The target is the iron-sulfur cluster-binding subunit of a bacterial menaquinone reductase.

Here is its sequence: MVRWAMAIDLEKCSGCQACVVACAAENNVPLGSPQEATMGRLIRWLQMLPRIEGEYPHVRAEVIPMMCFQCERPPCTYVCPVAATYKNPQGIVAQIYWRCIGCRYCVNACPFTLKWFNWFQPRWPATMAEATNPDVSLRDKGVTEKCTFCHHRLQQAKDRTRAEGRPLRPEDYRPACVEACPQGALVFGDLDDPESPVARLARSPRAFRFLEELGTQPKVYFLAATPEA

And here is our starting nanobody, numbered sequentially rather than by an antibody scheme: EVQLVESGGGLVQPGGSLTLSCAASGFTSDYMTGAWYRQAPGKKRELVAGIASNGPPFYADSVKGRFTISRDNAKNSVYLQMNSLRAEDTAVYYCAALIMDPRLGGGQLYWGQGTLVTVSS

Predicted complex (target, then binder):
Amino acid sequence: MVRWAMAIDLEKCSGCQACVVACAAENNVPLGSPQEATMGRLIRWLQMLPRIEGEYPHVRAEVIPMMCFQCERPPCTYVCPVAATYKNPQGIVAQIYWRCIGCRYCVNACPFTLKWFNWFQPRWPATMAEATNPDVSLRDKGVTEKCTFCHHRLQQAKDRTRAEGRPLRPEDYRPACVEACPQGALVFGDLDDPESPVARLARSPRAFRFLEELGTQPKVYFLAATPEA
Amino acid sequence: EVQLVESGGGLVQPGGSLTLSCAASGFTSDYMTGAWYRQAPGKKRELVAGIASNGPPFYADSVKGRFTISRDNAKNSVYLQMNSLRAEDTAVYYCAALIMDPRLGGGQLYWGQGTLVTVSS
């Protein structure tokens, strides 16, 4: 059984945010407003967390791409009373928006704060109403959403390969953020294939996961930058 | 407030060239990541190319070697040079930009209105 995972090499990441653009375009992430920001209610499926170290003028600035970690033991699925948030056989934590009752238990259960709630009606510029991606359901006010490793692309790859009468290959399915990274910093693949690039990176001495002690077993690995930057 | 304006679209014969421009205004941010997307009739929107202030440009496989993205930071503008155009390049081309907004505490994605490119004999 394939276990889809991601590795993010922070040494290669330039902070350019091409991945943020691609994620928002692919998944129809709506516009934010200053009101939503002051209330702590912005929706950010993929965001850069800035980190500034040192003292002026000898400072080092670092940005860390953050998206849902697709945990093996996801608290968000355990607390969902209607199974709107669920884990599929390939280990992707996915969303069925029409099942969502808006209780926000999953938002509160995520220790990484990587799940979002639509407190307001989502907005797009009028010029973009026809240009939203039809492959990804729009969300309404009152439902939760998050990164799904672009689960719609997995379903499309399964449908395509079935129609062609061939097995699914790793190159048939890649999240939009991985495709967009010009530095190759985002690597995606089967964690259970020891020869896959993602599995090799996950075994690196540089590899770590946030809050591993909580036992959720995240499937997004980060490779720390070398100290001599 | 933030506005993205595309220009340069039009009718061109196969093998021809066009340059698309995207001018951004209405912000004071030091930071911009620009991209071009396209949408053909009946098709989904797809990434064409992108460029950031601090990284190499990136391209969809279908346009590598034919299209070149560039930026002019003094004019807050992003350009897409399209060469060796094919019928399948016919689409509405949209500029997208991630622009820092201090009121949001981060970047926000903005979109232009689109400019039509038609490649036909």

Every structure and every change in binding here is computationally predicted, not measured.

We begin with two substitutions in the binder, Asn54→Ser and Leu109→Phe. Asn54, in CDR2, hydrogen-bonds to the target's Ser14 and touches Cys16, while Leu109, in CDR3, rests on the target's helical Val21 and Ala24. The pair is disfavored by the calculation, so the starting design remains our baseline. No reliable pose emerges. Serine may be too short to reach, or phenylalanine too bulky for the helix surface, but we cannot separate the two.

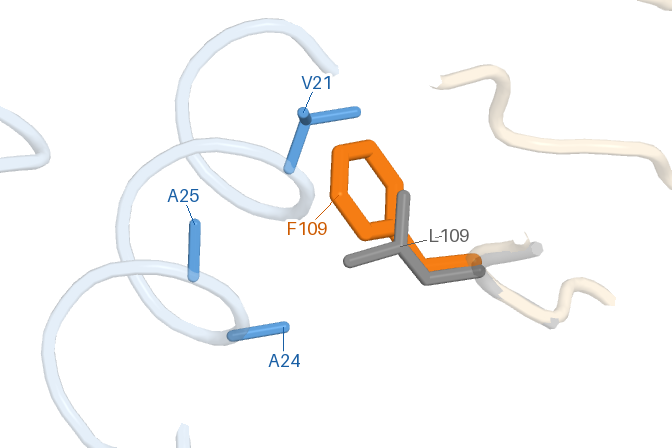
Leu109→Phe overlaid on the baseline pose, with the old side chain gray, the new one orange, and target Val21, Ala24 and Ala25 blue. Throughout, dashed lines are the polar contacts of just the one model drawn; the text follows the consensus of the predictions, so the two can differ.

Now take Ala52→Gly in CDR2, where the alanine's methyl group touches target Cys16. This is predicted to impair binding, and we keep alanine. The variant's placement is uncertain, but glycine plausibly gives up a small nonpolar contact while making the backbone more flexible.

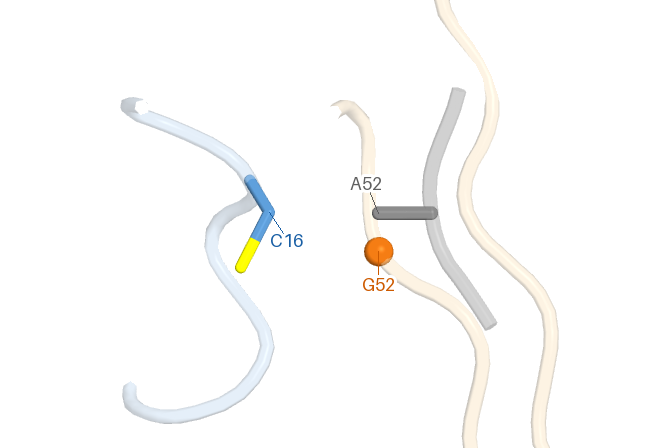
Ala52→Gly on the baseline pose, beside target Cys16.

In CDR3, Leu98→Thr changes a side chain that lies against the target's Gln17, Val20 and Val21. Predicted binding is about the same, and the baseline stands. We have no dependable view of the new contacts, though threonine's branched, partly nonpolar side chain may preserve enough packing.

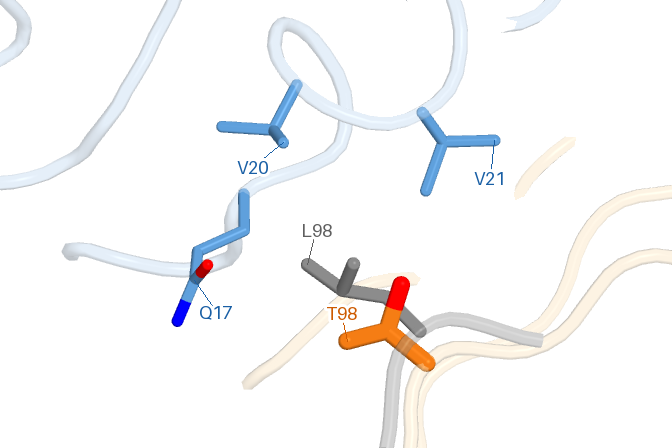
Leu98→Thr on the baseline pose, with target Gln17, Val20 and Val21.

Our next variant combines Phe58→Glu in CDR2 with Gly106→Asn in CDR3. The phenylalanine covers target Ala18, Ala180 and Pro182, and the glycine just grazes target Arg44. The calculation disfavors the combination, and neither substitution is kept. The pose is unresolved. Putting a carboxylate on a nonpolar patch is a likely cost, although the loop may also need its glycine.

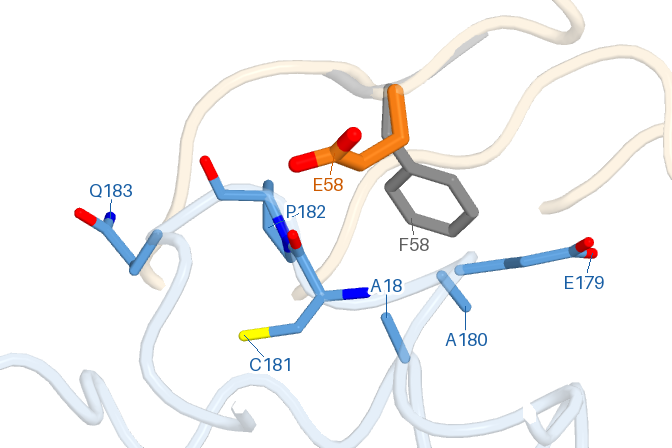
Phe58→Glu overlaid on the baseline, near target Ala18, Ala180 and Pro182.

What about Arg103→Phe, at a CDR3 position that leans on target Pro34? Binding is predicted to suffer, so arginine stays. Aromatic rings often pack well against proline, and without a trustworthy pose the contacts do not explain this result.

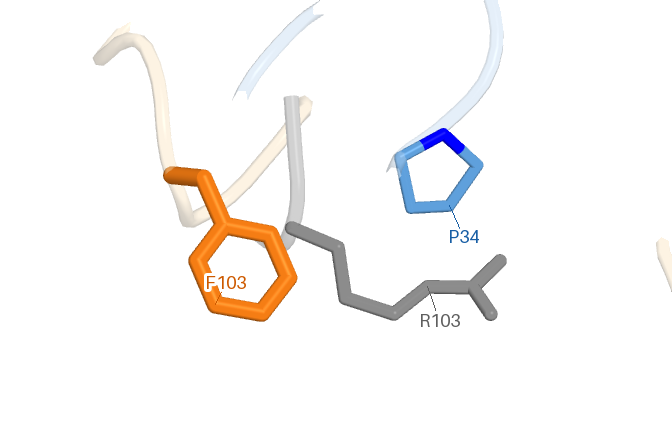
Arg103→Phe on the baseline pose, next to target Pro34.

Consider Pro56→Gln together with Gly107→Tyr. The CDR2 proline sits against target Pro182 and Gln183, while the CDR3 glycine has no consistent partner. This variant is favored by the calculation and becomes the baseline.

Gln56 now hydrogen-bonds to target Ser14, and Tyr107 brushes target Gln17 and Arg44. Elsewhere in the binder, Tyr37 picks up target Val21, Leu104 picks up target Ala37, and Lys44 comes near the like charge of target Arg153. Asn54 loses its hydrogen bond to the backbone of target Ser14, and Leu98 slips off target Val21. The gain could reflect either substitution, or this wider resettling.

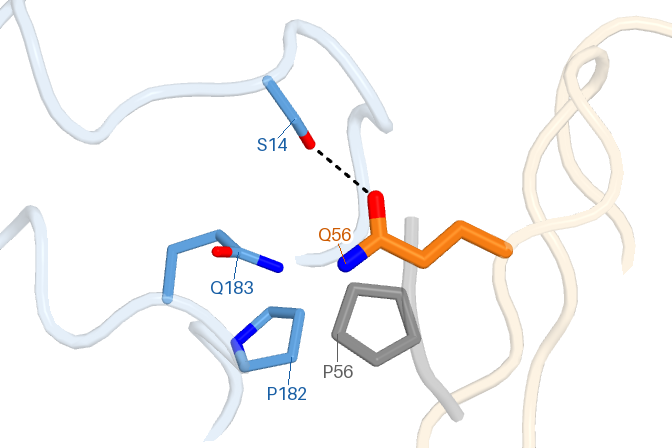
Pro56→Gln with target Ser14, Pro182 and Gln183.

Over in CDR1, Asp30→Ser removes a charge from a position with no lasting target contact. The calculation is essentially indifferent, and we keep aspartate. Serine finds no partner either, and the binder's Gln113 loses its contact with target Thr127. Position 30 probably contributes little to the interface.

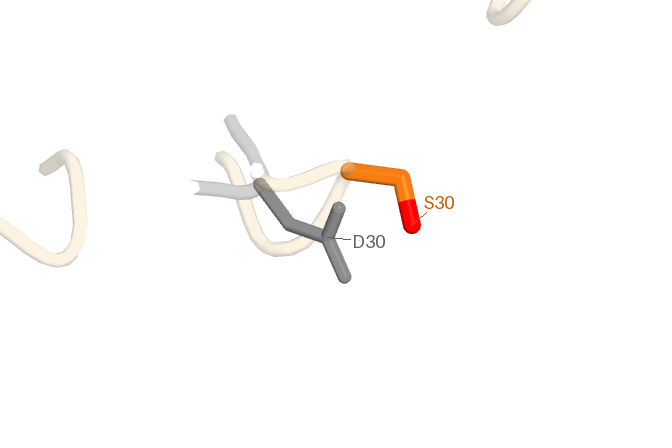
Asp30→Ser, with no target residue near enough to draw.

Back in CDR3, we pair Leu104→Lys with Gly105→Ala. The leucine nestles among target Ser33, Pro34, Ala37 and Leu42, and its backbone hydrogen-bonds to target Arg44; the glycine has no regular contact. Together they are predicted to impair binding severely, and both are dropped. The model cannot place this variant with confidence. Burying lysine's charge at a largely nonpolar site would be costly, but alanine might also distort the loop.

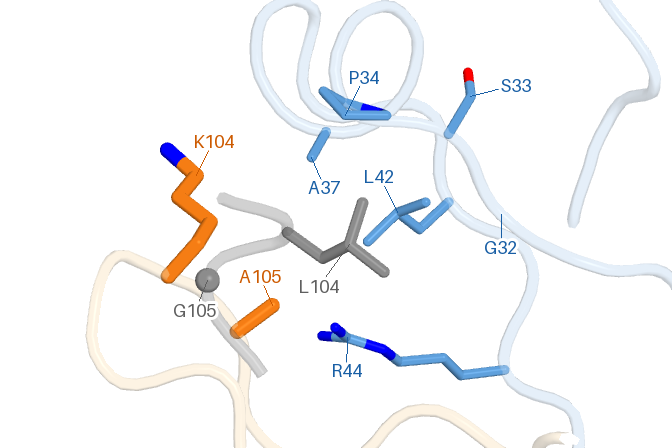
Leu104→Lys and Gly105→Ala on the baseline pose, near target Ser33, Pro34, Ala37, Leu42 and Arg44.

Met32→Tyr alters a CDR1 residue that only skims target Gly15 and Gln17. The calculation strongly favors it, and it joins the baseline. The tyrosine itself makes no persistent target contact. However, binder Leu98 regains target Val21, and binder Tyr107 settles against target Gln17. We can infer an indirect effect, with the ring perhaps supporting CDR3 in a shape that fits.

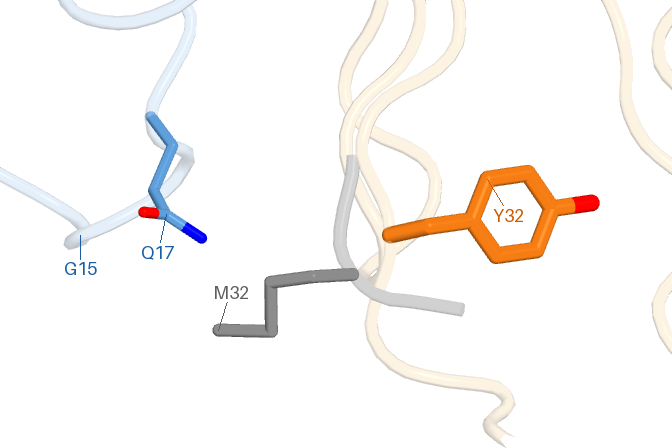
Met32→Tyr with target Gly15 and Gln17.

Next door is Thr33→Asp. This threonine hydrogen-bonds to the backbone of target Cys16 and touches target Val21. The predicted loss of binding is large, so threonine remains. There is no reliable pose to inspect, but chemistry suggests a reason: aspartate has neither a hydroxyl to donate a hydrogen bond nor a methyl to meet the valine, and its charge is expensive to take out of water.

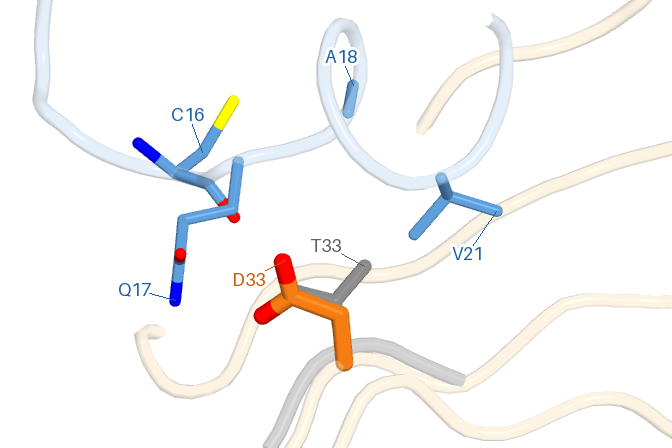
Thr33→Asp overlaid on the baseline, with target Cys16, Gln17, Ala18 and Val21.

We return to CDR3 for Tyr107→Asp. In the current baseline, the tyrosine lies against target Gln17 and hydrogen-bonds through its backbone to target Arg44. The substitution is heavily disfavored by the calculation and is set aside. Aspartate makes only glancing contact with those two residues. You might expect a salt bridge to the arginine, but none appears. The backbone hydrogen bond is gone too, which suggests that the ring's packing helps hold this stretch of the loop in place.

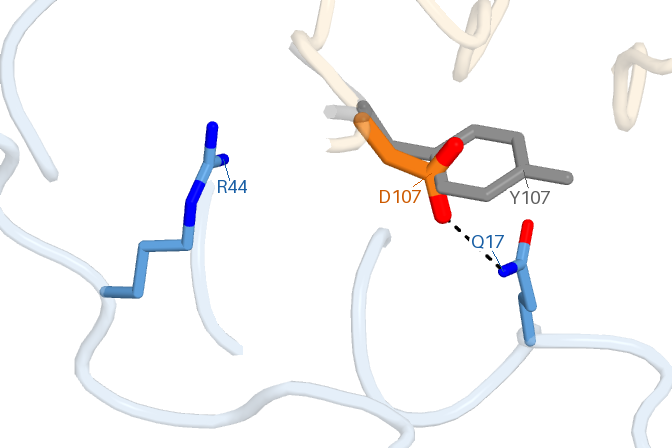
Tyr107→Asp with target Gln17 and Arg44.

With Leu98→Lys we revisit the leucine resting on target Gln17, Val20 and Val21. This is predicted to weaken binding greatly, and the baseline is unchanged. The new contacts are uncertain, but two valines offer nothing to compensate a buried positive charge, and that is the likely difficulty.

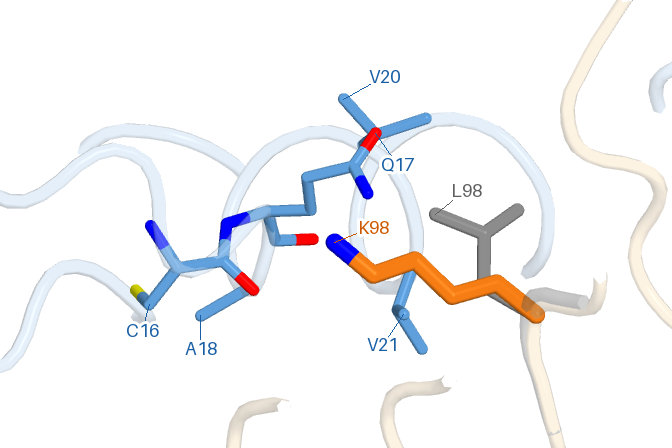
Leu98→Lys on the baseline pose, near target Gln17, Val20 and Val21.

Suppose we combine Thr33→Asp with Tyr107→Val. The threonine engages target Cys16 and Val21, and the tyrosine engages target Gln17 and Arg44. The calculation disfavors this variant by a wide margin, so we carry neither forward. No clear pose results. Since Asp33 alone brings a large predicted penalty, it could account for this one, and we learn little about valine at 107.

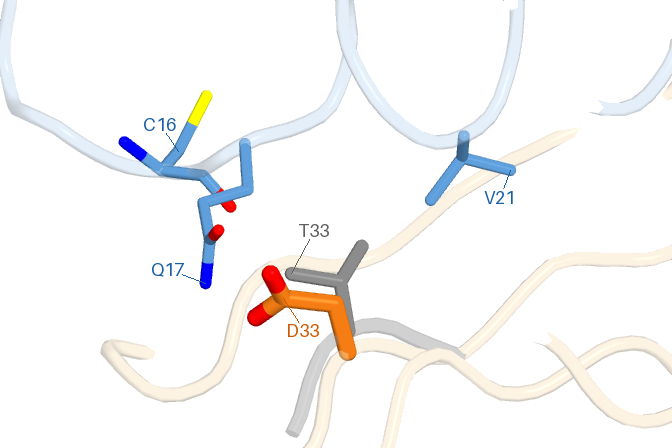
Thr33→Asp from the paired variant, overlaid on the baseline with target Cys16, Gln17 and Val21.

Leu98→Gly removes the side chain that meets target Gln17, Val20 and Val21. Predicted binding falls sharply, and leucine is retained. We cannot trust the variant's pose, but we can compare substitutions. With threonine tolerated and both lysine and glycine heavily penalized, this position seems to need an uncharged side chain with some nonpolar surface.

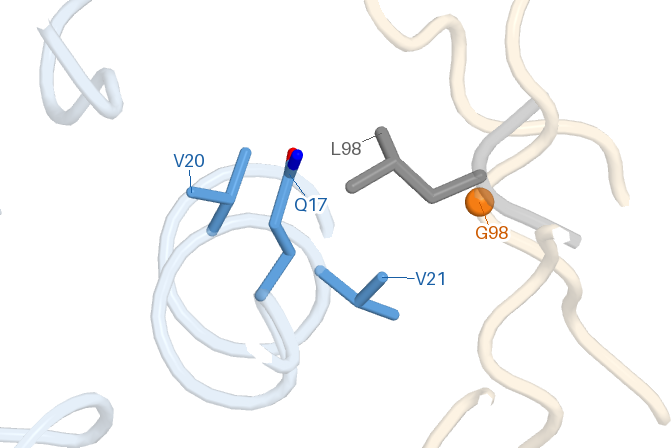
Leu98→Gly with target Gln17, Val20 and Val21.

Two positions along CDR3, Met100→Tyr replaces a residue with no sustained hold on the target. It is predicted to improve binding, and we keep it. The tyrosine has no stable target partner either, so the contacts leave the gain unexplained; an effect on loop shape is one possibility.

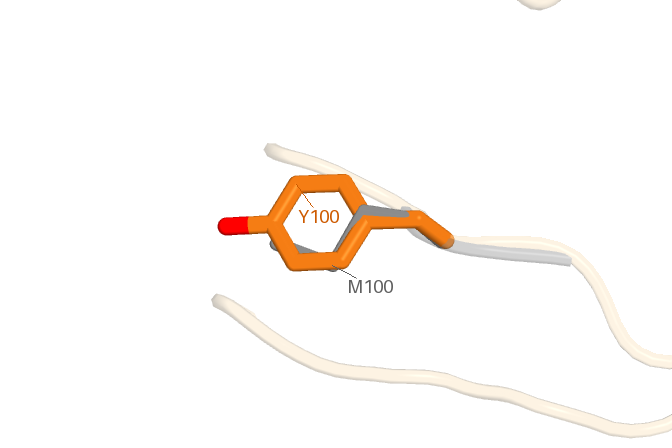
Met100→Tyr, with no target residue close enough to show.

That gives us the best design of the series, carrying Met32→Tyr, Pro56→Gln, Met100→Tyr and Gly107→Tyr. It is predicted to bind far better than the start, and its interface is modelled with confidence.

Its sequence is: EVQLVESGGGLVQPGGSLTLSCAASGFTSDYYTGAWYRQAPGKKRELVAGIASNGQPFYADSVKGRFTISRDNAKNSVYLQMNSLRAEDTAVYYCAALIYDPRLGGYQLYWGQGTLVTVSS

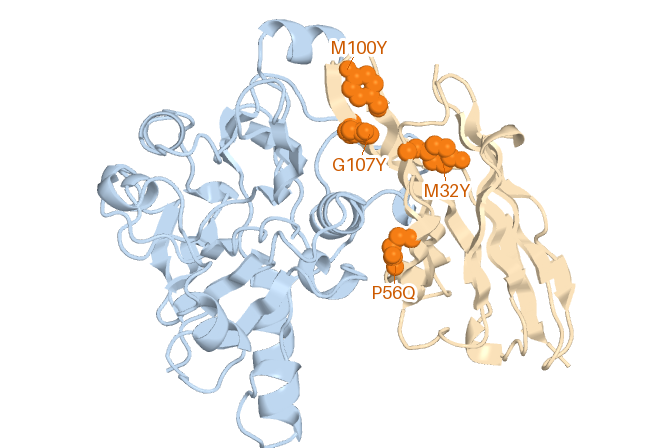
The whole final complex, with the target pale blue, the binder pale orange, and side chains that differ from the start as orange spheres.

So what does this target want? The predictions favor uncharged side chains around its Cys16 and Gln17 and along the helix running from Ala18 to Ala25. The binder's Thr33 supplies both a hydrogen bond and packing, Ala52 offers a methyl group, and Leu98 covers the valines, although threonine does about as well there. Phe58 spans target Ala18 and Pro182, with Gln56 also resting on that proline in the final model. Tyr37, Leu109 and Trp111 line the helix. The binder's Lys44 forms a salt bridge with target Asp135, and its Arg45 hydrogen-bonds to the backbone of target Glu130 and Ala131, though no variant tests those two.

In CDR3, the favored designs keep arginine at 103 and a nonpolar leucine at 104 around target Pro34, with tyrosine at 107 against target Gln17. The predictions also favor tyrosines at 32 and 100, which may shape the binder without holding the target directly. What they advise against is introducing charge at 33, 98 or 107, and probably at 58 and 104, where the evidence comes from paired substitutions. They likewise discourage stripping the packing residues at 52 and 98 down to glycine.